Mutating a minibinder against 3-hydroxyacyl-ACP dehydratase

The target is 3-hydroxyacyl-ACP dehydratase from Desulfuromonadales.

Target sequence: MNRMRKAIIASAVGPVELAEGSGKQSFSFDETFLGFAGHFPGYPILPGVLQNLLAQVVSEQVISDPVEFRAIQRAKFSRQLRPGDQIEVEVICRDKEGALYCATKMRVGSEEASSFTLILEKKATT

Starting binder sequence: RPPNYLVLADPADPKEPDDPTIDVKFDKDKDKFTLPGFTPVPKTPELLAKPKPPPGATYEVATRDGKPYIIEFLPIDD

All structures and effects described here are computed predictions, and real binding may differ.

1. Asp10Glu leaves predicted affinity about the same. Asp10, on the binder's first strand, hydrogen bonds to the backbone of target Gly48. The longer glutamate keeps that bond and adds one to target His39, but packing is lost elsewhere, including that of binder Pro51 on His39, which may cancel the gain. The starting sequence remains the working design.

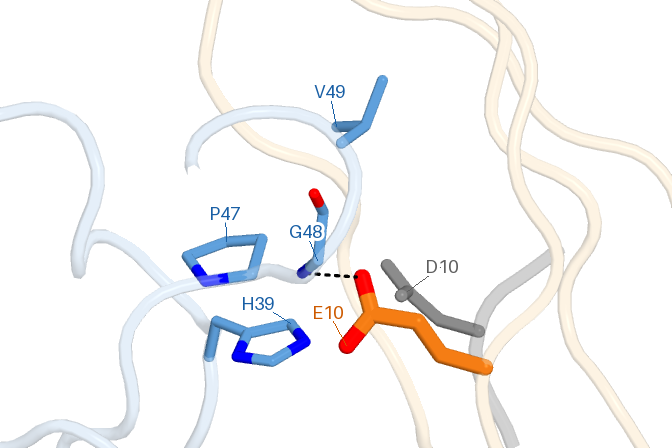
Asp10Glu near target His39 and Gly48, with the old side chain in gray, the new one in orange and target residues in blue. Here and below, any dashes link polar atoms that lie close in one sampled model; only those that persist from model to model count as bonds in the text.

2. Pro55Leu makes little difference to the modelled interaction. This loop proline rests on target Leu34 and Ala37, whereas leucine only grazes Met4 and Leu34. The original fit seems dispensable, but the larger side chain brings no advantage and is not kept.

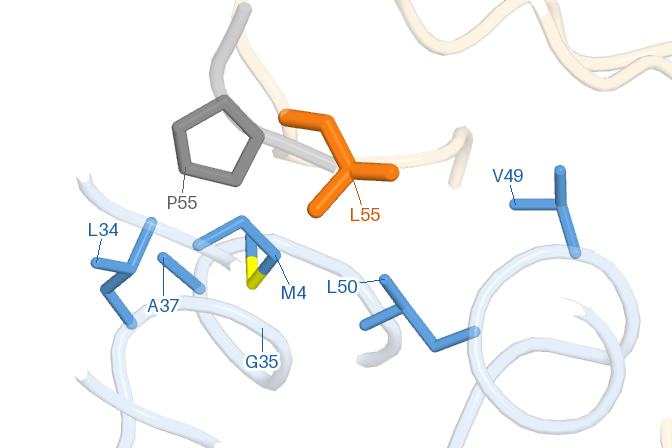
Pro55Leu beside target Met4, Leu34 and Ala37.

3. With Asp10Asn, predicted affinity is essentially unchanged. The amide makes the same hydrogen bond to the target's Gly48 backbone, suggesting that a polar group matters here more than a negative charge. Asp10 stays.

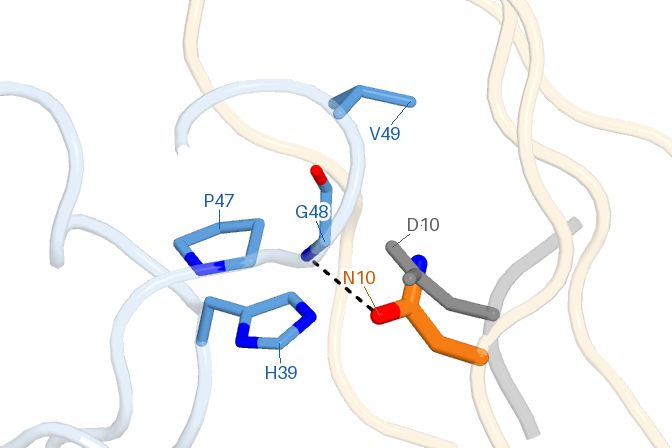
Asp10Asn next to target Pro47 and Gly48.

4. Asn4Tyr weakens the modelled interaction. Asn4, in the loop before the first strand, lies lightly against target Glu68 and Phe69. With tyrosine the binder can no longer be placed reliably; the ring may be too bulky for this edge of the site.

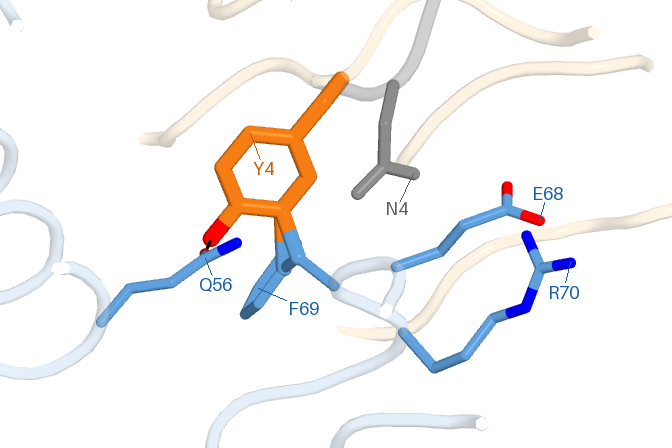
Asn4Tyr with target Glu68, Phe69 and Arg70.

5. Asp18Asn + Lys50Ala increases predicted affinity. Neither loop residue had a steady contact with the target; now Asn18 brushes target Lys76, while Ala50 still has none. Elsewhere, binder Pro14, Ile22 and Pro54 gain packing on target Gln80, Phe77 and Gly35, respectively, while losses include the salt bridge from binder Arg1 to target Glu68. Removing the two charges may let the loops settle differently, but neither mutation can be credited alone. Both enter the working design.

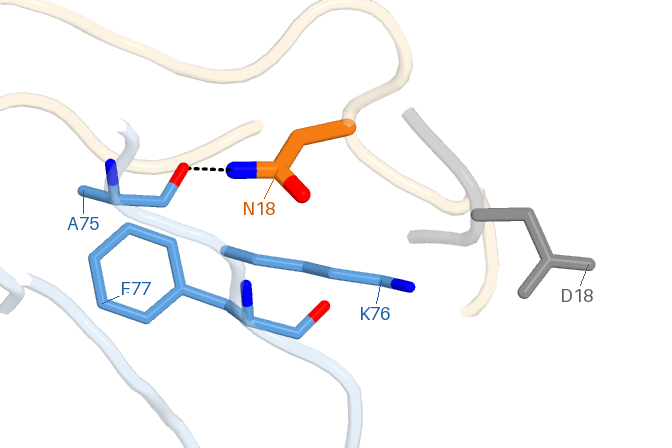
Asp18Asn near target Lys76 and Phe77, with the old binder laid onto the new pose.

6. The modelled interaction gets weaker with Asp10Asn + Pro55Tyr. Tyr55 extends the proline's contact with target Leu34 to Met4 and Gly35, but Asn10 loses the hydrogen bond to target Gly48, and binder Val7 loses its backbone bond to target Asn52. Asparagine alone was tolerated in the starting design, so the tyrosine may be shifting the first strand, though it is not tested separately.

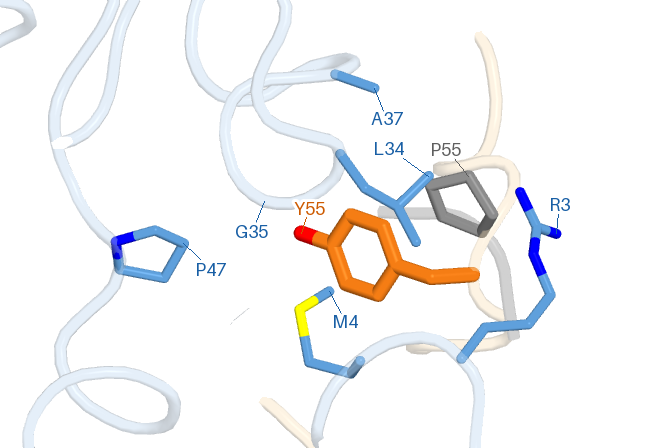
Pro55Tyr among target Met4, Leu34 and Gly35.

7. Pro54Tyr + Asp77His lowers predicted affinity. Tyr54 trades the proline's contact with target Gly35 for Met4 and Leu34, while position 77, in the binder's tail, skims target Asn2 as before. Binder Val7 again loses its bond to target Asn52, and binder Ile22 and Val24 come off target Phe77 and Phe69. A large ring in this loop may disturb the strand contacts, although histidine could contribute.

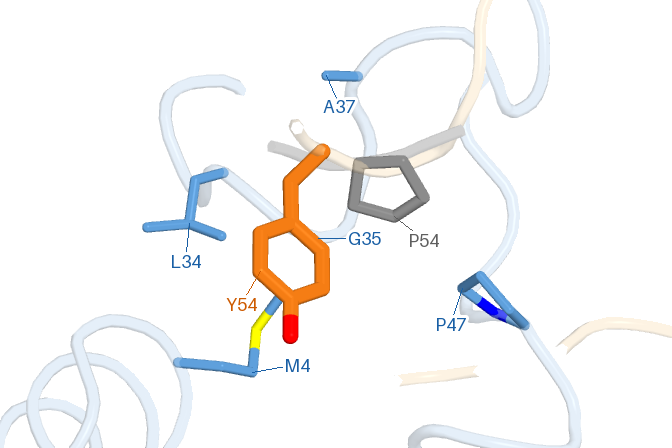
Pro54Tyr beside target Met4, Leu34 and Gly35.

8. Leu8Glu sharply decreases predicted affinity. From the first strand, Leu8 packs against target Gly48, Ile72 and Phe77, and with glutamate there is no dependable model of the complex. The likely difficulty is burying a carboxylate against such a nonpolar surface.

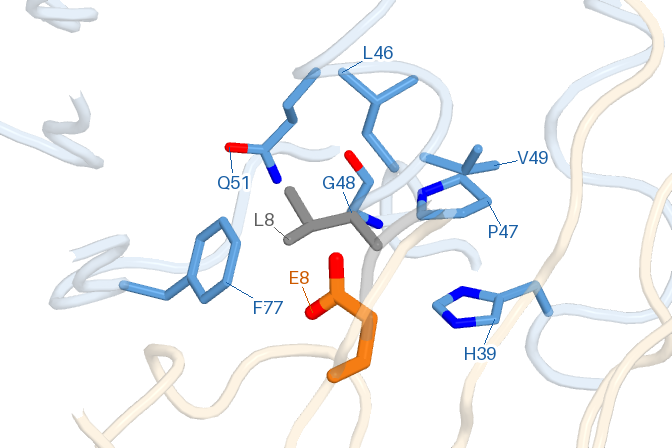
Leu8Glu near target Gly48, Val49 and Phe77, with the mutant laid onto the earlier design's pose.

9. Phe33Tyr makes the modelled interaction much weaker. Phe33, on the third strand, lies against target Phe69 and Arg70. Adding just a hydroxyl leaves the binding mode uncertain, which suggests that the ring's tip has no spare room or no partner for a polar group.

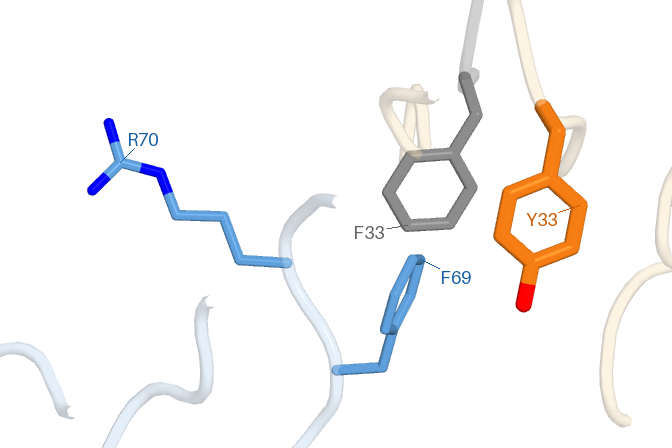
Phe33Tyr against target Phe69 and Arg70.

10. Predicted affinity falls steeply for Asp23Phe + Ala50Phe. Asp23 hydrogen bonds to the backbone of target Arg74, where the binder's second strand pairs with the target; Ala50 has no regular contact. The mutant finds no convincing placement. Phenylalanine cannot supply the aspartate's bond, a plausible cause, but a second ring at position 50 could also interfere.

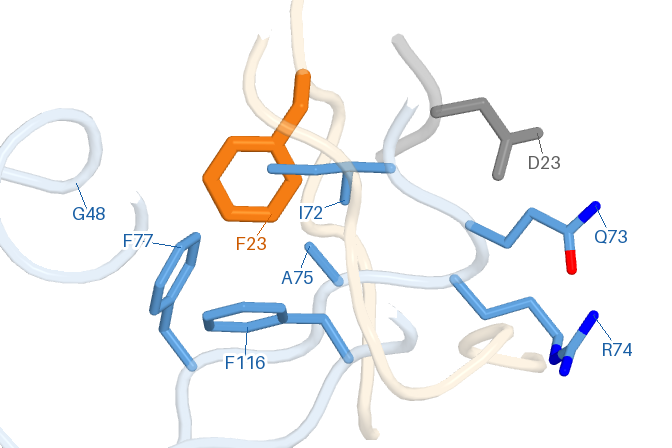
Asp23Phe near target Gln73 and Arg74, with the mutant laid onto the earlier design's pose.

11. Val7Tyr + Leu8Val greatly weakens the modelled interaction. The backbone of Val7 was bonded to target Asn52, and Leu8 lay on target Gly48, Ile72 and Phe77; the mutant's position is too uncertain to assign new contacts. Added bulk at 7 or branching near the backbone at 8 could upset the strand, and the two cannot be separated.

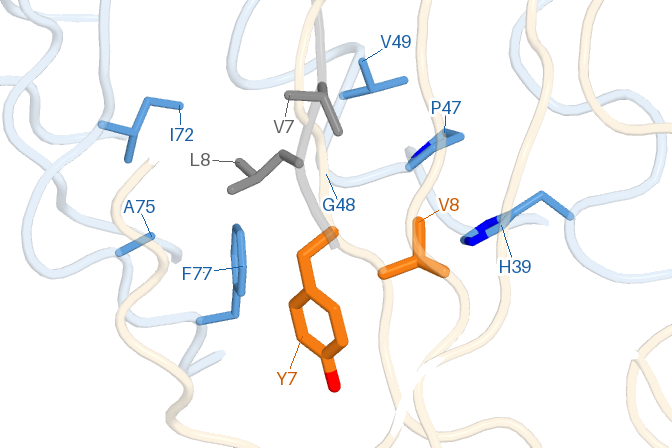
Val7Tyr + Leu8Val near target Gly48, Ile72 and Phe77, with the mutant laid onto the earlier design's pose.

12. Phe26Ser causes a large decrease in predicted affinity. Phe26, on the second strand, only brushes target Arg70, yet with serine the binder has no well-defined placement. So small a contact does not explain this; the ring may instead support the binder's own fold.

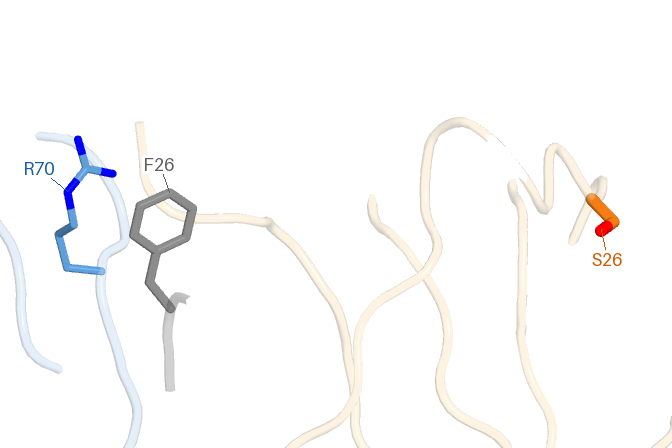
Phe26Ser near target Arg70, with the mutant laid onto the earlier design's pose.

13. With Asn18Trp + Phe33Glu, the modelled interaction is far weaker. Asn18 had a glancing contact with target Lys76 and Phe33 packed on target Phe69 and Arg70, but the mutant cannot be positioned with confidence. Since even tyrosine is poorly tolerated at 33, replacing the ring with a charge could be enough, leaving the tryptophan's effect unknown.

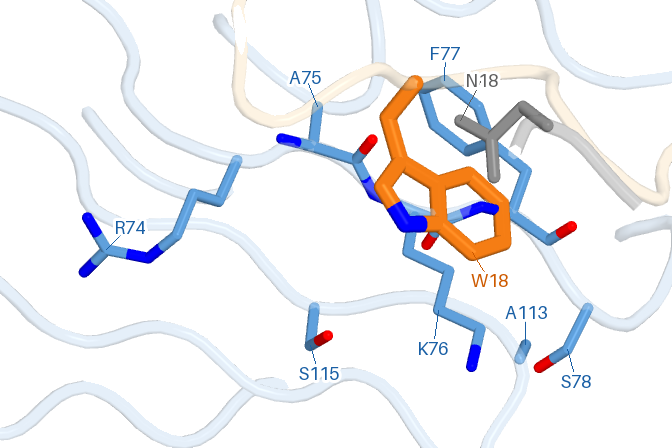
Asn18Trp near target Lys76 and Phe77, with the mutant laid onto the earlier design's pose.

14. Leu8Gly strengthens the modelled interaction. Glycine gives up the leucine's packing on target Gly48, Ile72 and Phe77 and only grazes Gly48, Val49 and Asn52. However, binder Asp10 now packs on target His39, and binder Asn4 meets target Glu68 and hydrogen bonds to the backbone of Phe69, although some packing is lost elsewhere. Removing the side chain may let the strand seat better, without the buried charge that glutamate would bring. Gly8 joins the working design.

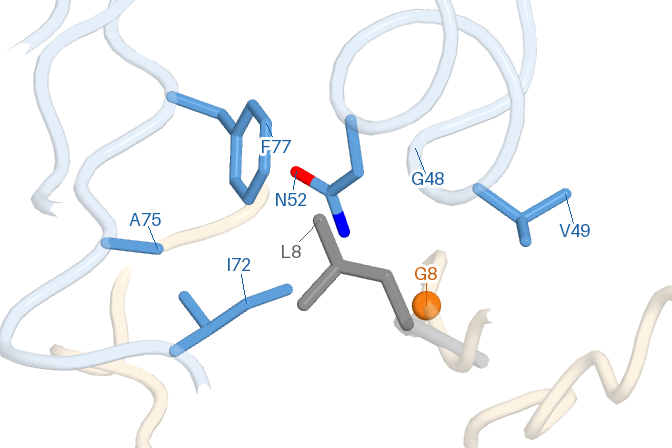
Leu8Gly facing target Gly48, Val49, Asn52 and Phe77.

15. Predicted affinity increases with Glu72Thr. Both side chains, on the fifth strand, pack against target Val49, but a short, uncharged threonine is probably the better neighbour for valine. Binder Pro51, Pro55 and Ile70 gain packing on target Gly38, Arg3 and Phe40, respectively, while Asn4 loses its new contacts and Val7 its bond to target Asn52. Thr72 is carried forward.

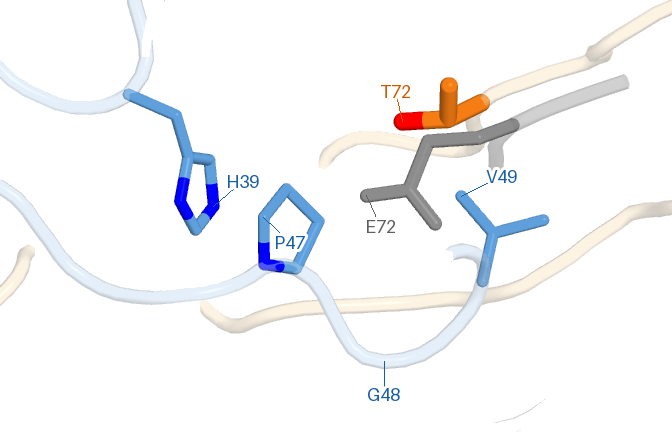
Glu72Thr beside target Gly48 and Val49.

16. Ala12Asn decreases predicted affinity considerably. Either residue makes only marginal contact with target Phe40 from this loop. Binder Asp77 gains a salt bridge to target Arg5, but binder Pro2, Asp10 and Pro51 lose packing on target Arg70, His39 and Gly38. The local contacts do not account for so large an effect; a change in loop shape might.

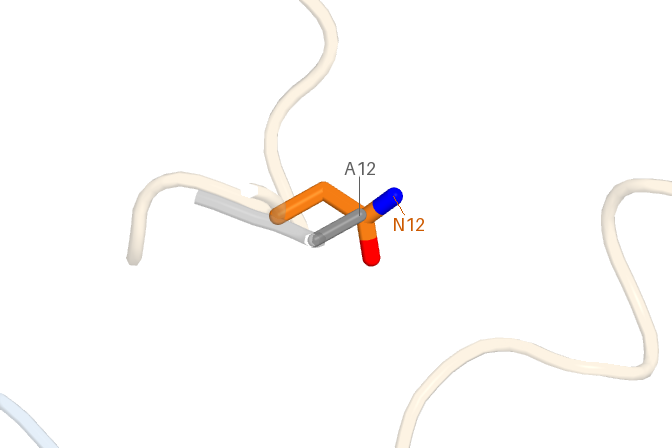
Ala12Asn in its binder loop, with no target residue close enough to be drawn.

17. Asp10Ser + Lys52Tyr gives a weaker modelled interaction. Asp10 packed on target His39 and Pro47 and bonded to the Gly48 backbone, whereas serine retains only a light touch on His39. Tyr52 skims target Ala37 and Gly38, just as lysine did. Serine is probably too short for a bond that aspartate, glutamate and asparagine can all make, though the tyrosine may share responsibility.

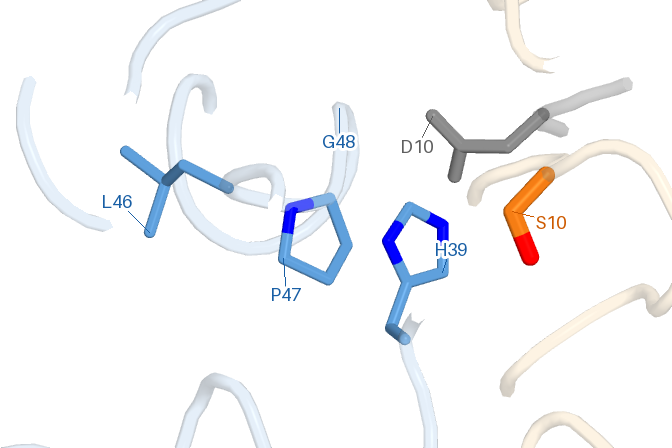
Asp10Ser near target His39, Pro47 and Gly48.

18. Tyr5Phe reduces predicted affinity. Both rings, on the first strand, have minimal contact with target Phe69. Farther away, binder Pro54, Pro55 and Ile70 lose packing on target Gly35, Arg3 and Phe40. The hydroxyl may help hold the binder's shape, since no direct contact explains the loss.

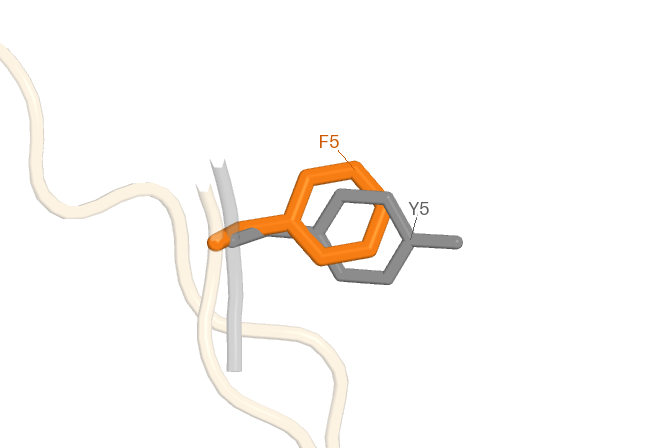
Tyr5Phe on the binder's first strand, with no target residue close enough to be drawn.

19. The modelled interaction weakens with Glu16Tyr + Pro20Met. Tyr16 loses the glutamate's faint contact with target Gln80, while Met20 brushes target Lys76 as well as Ala75, and binder Arg1 regains its salt bridge to target Glu68. These changes explain little. Losing the proline may loosen the loop leading into the second strand, but neither mutation is tested alone.

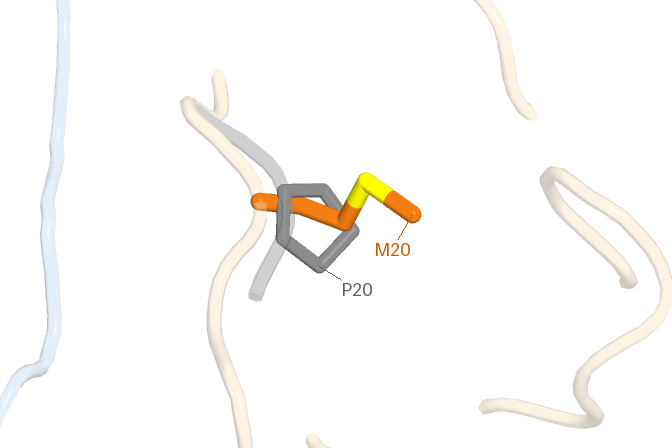
Pro20Met in its binder loop, with no target residue close enough to be drawn.

The best design is mutant 15, which carries Leu8Gly + Asp18Asn + Lys50Ala + Glu72Thr. Its interface is modelled with confidence, and its predicted affinity is much higher than that of the starting binder.

Final binder sequence: RPPNYLVGADPADPKEPNDPTIDVKFDKDKDKFTLPGFTPVPKTPELLAAPKPPPGATYEVATRDGKPYIITFLPIDD

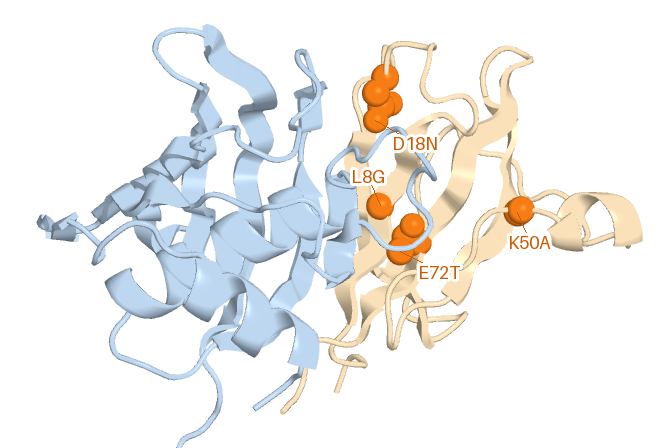
The whole final complex, with the target in pale blue, the binder in pale orange and side chains that differ from the start as orange spheres.

For this target, the predictions favor a binder strand that pairs with the backbone of target Ile72, Arg74 and Ala75, as binder Ile22 and Val24 do, with Asp23 adding a hydrogen bond. Nonpolar side chains cover the adjoining surface: binder Leu6, Val24 and Phe33 meet target Phe69, Ile22 meets target Phe77, and Leu6 and Ile76 meet target Leu53. Binder prolines 14, 51, 54 and 55 lie along the target's Leu34 to Phe40 stretch, and the binder's tail hydrogen bonds to target Asn2 and Arg5.

Around target Gly48 and Val49, the predictions favor glycine at binder position 8, a short uncharged threonine at 72, and a polar side chain at 10 long enough to reach the Gly48 backbone. They also favor Asn18 with Ala50, and keeping Tyr5, Ala12 and Phe26 despite their slight contact with the target. They argue against a negative charge at 8, a polar group at 33 and added aromatic bulk, since every mutant that introduces a ring in place of a nonaromatic residue has lower predicted affinity, though most of those carry a second mutation.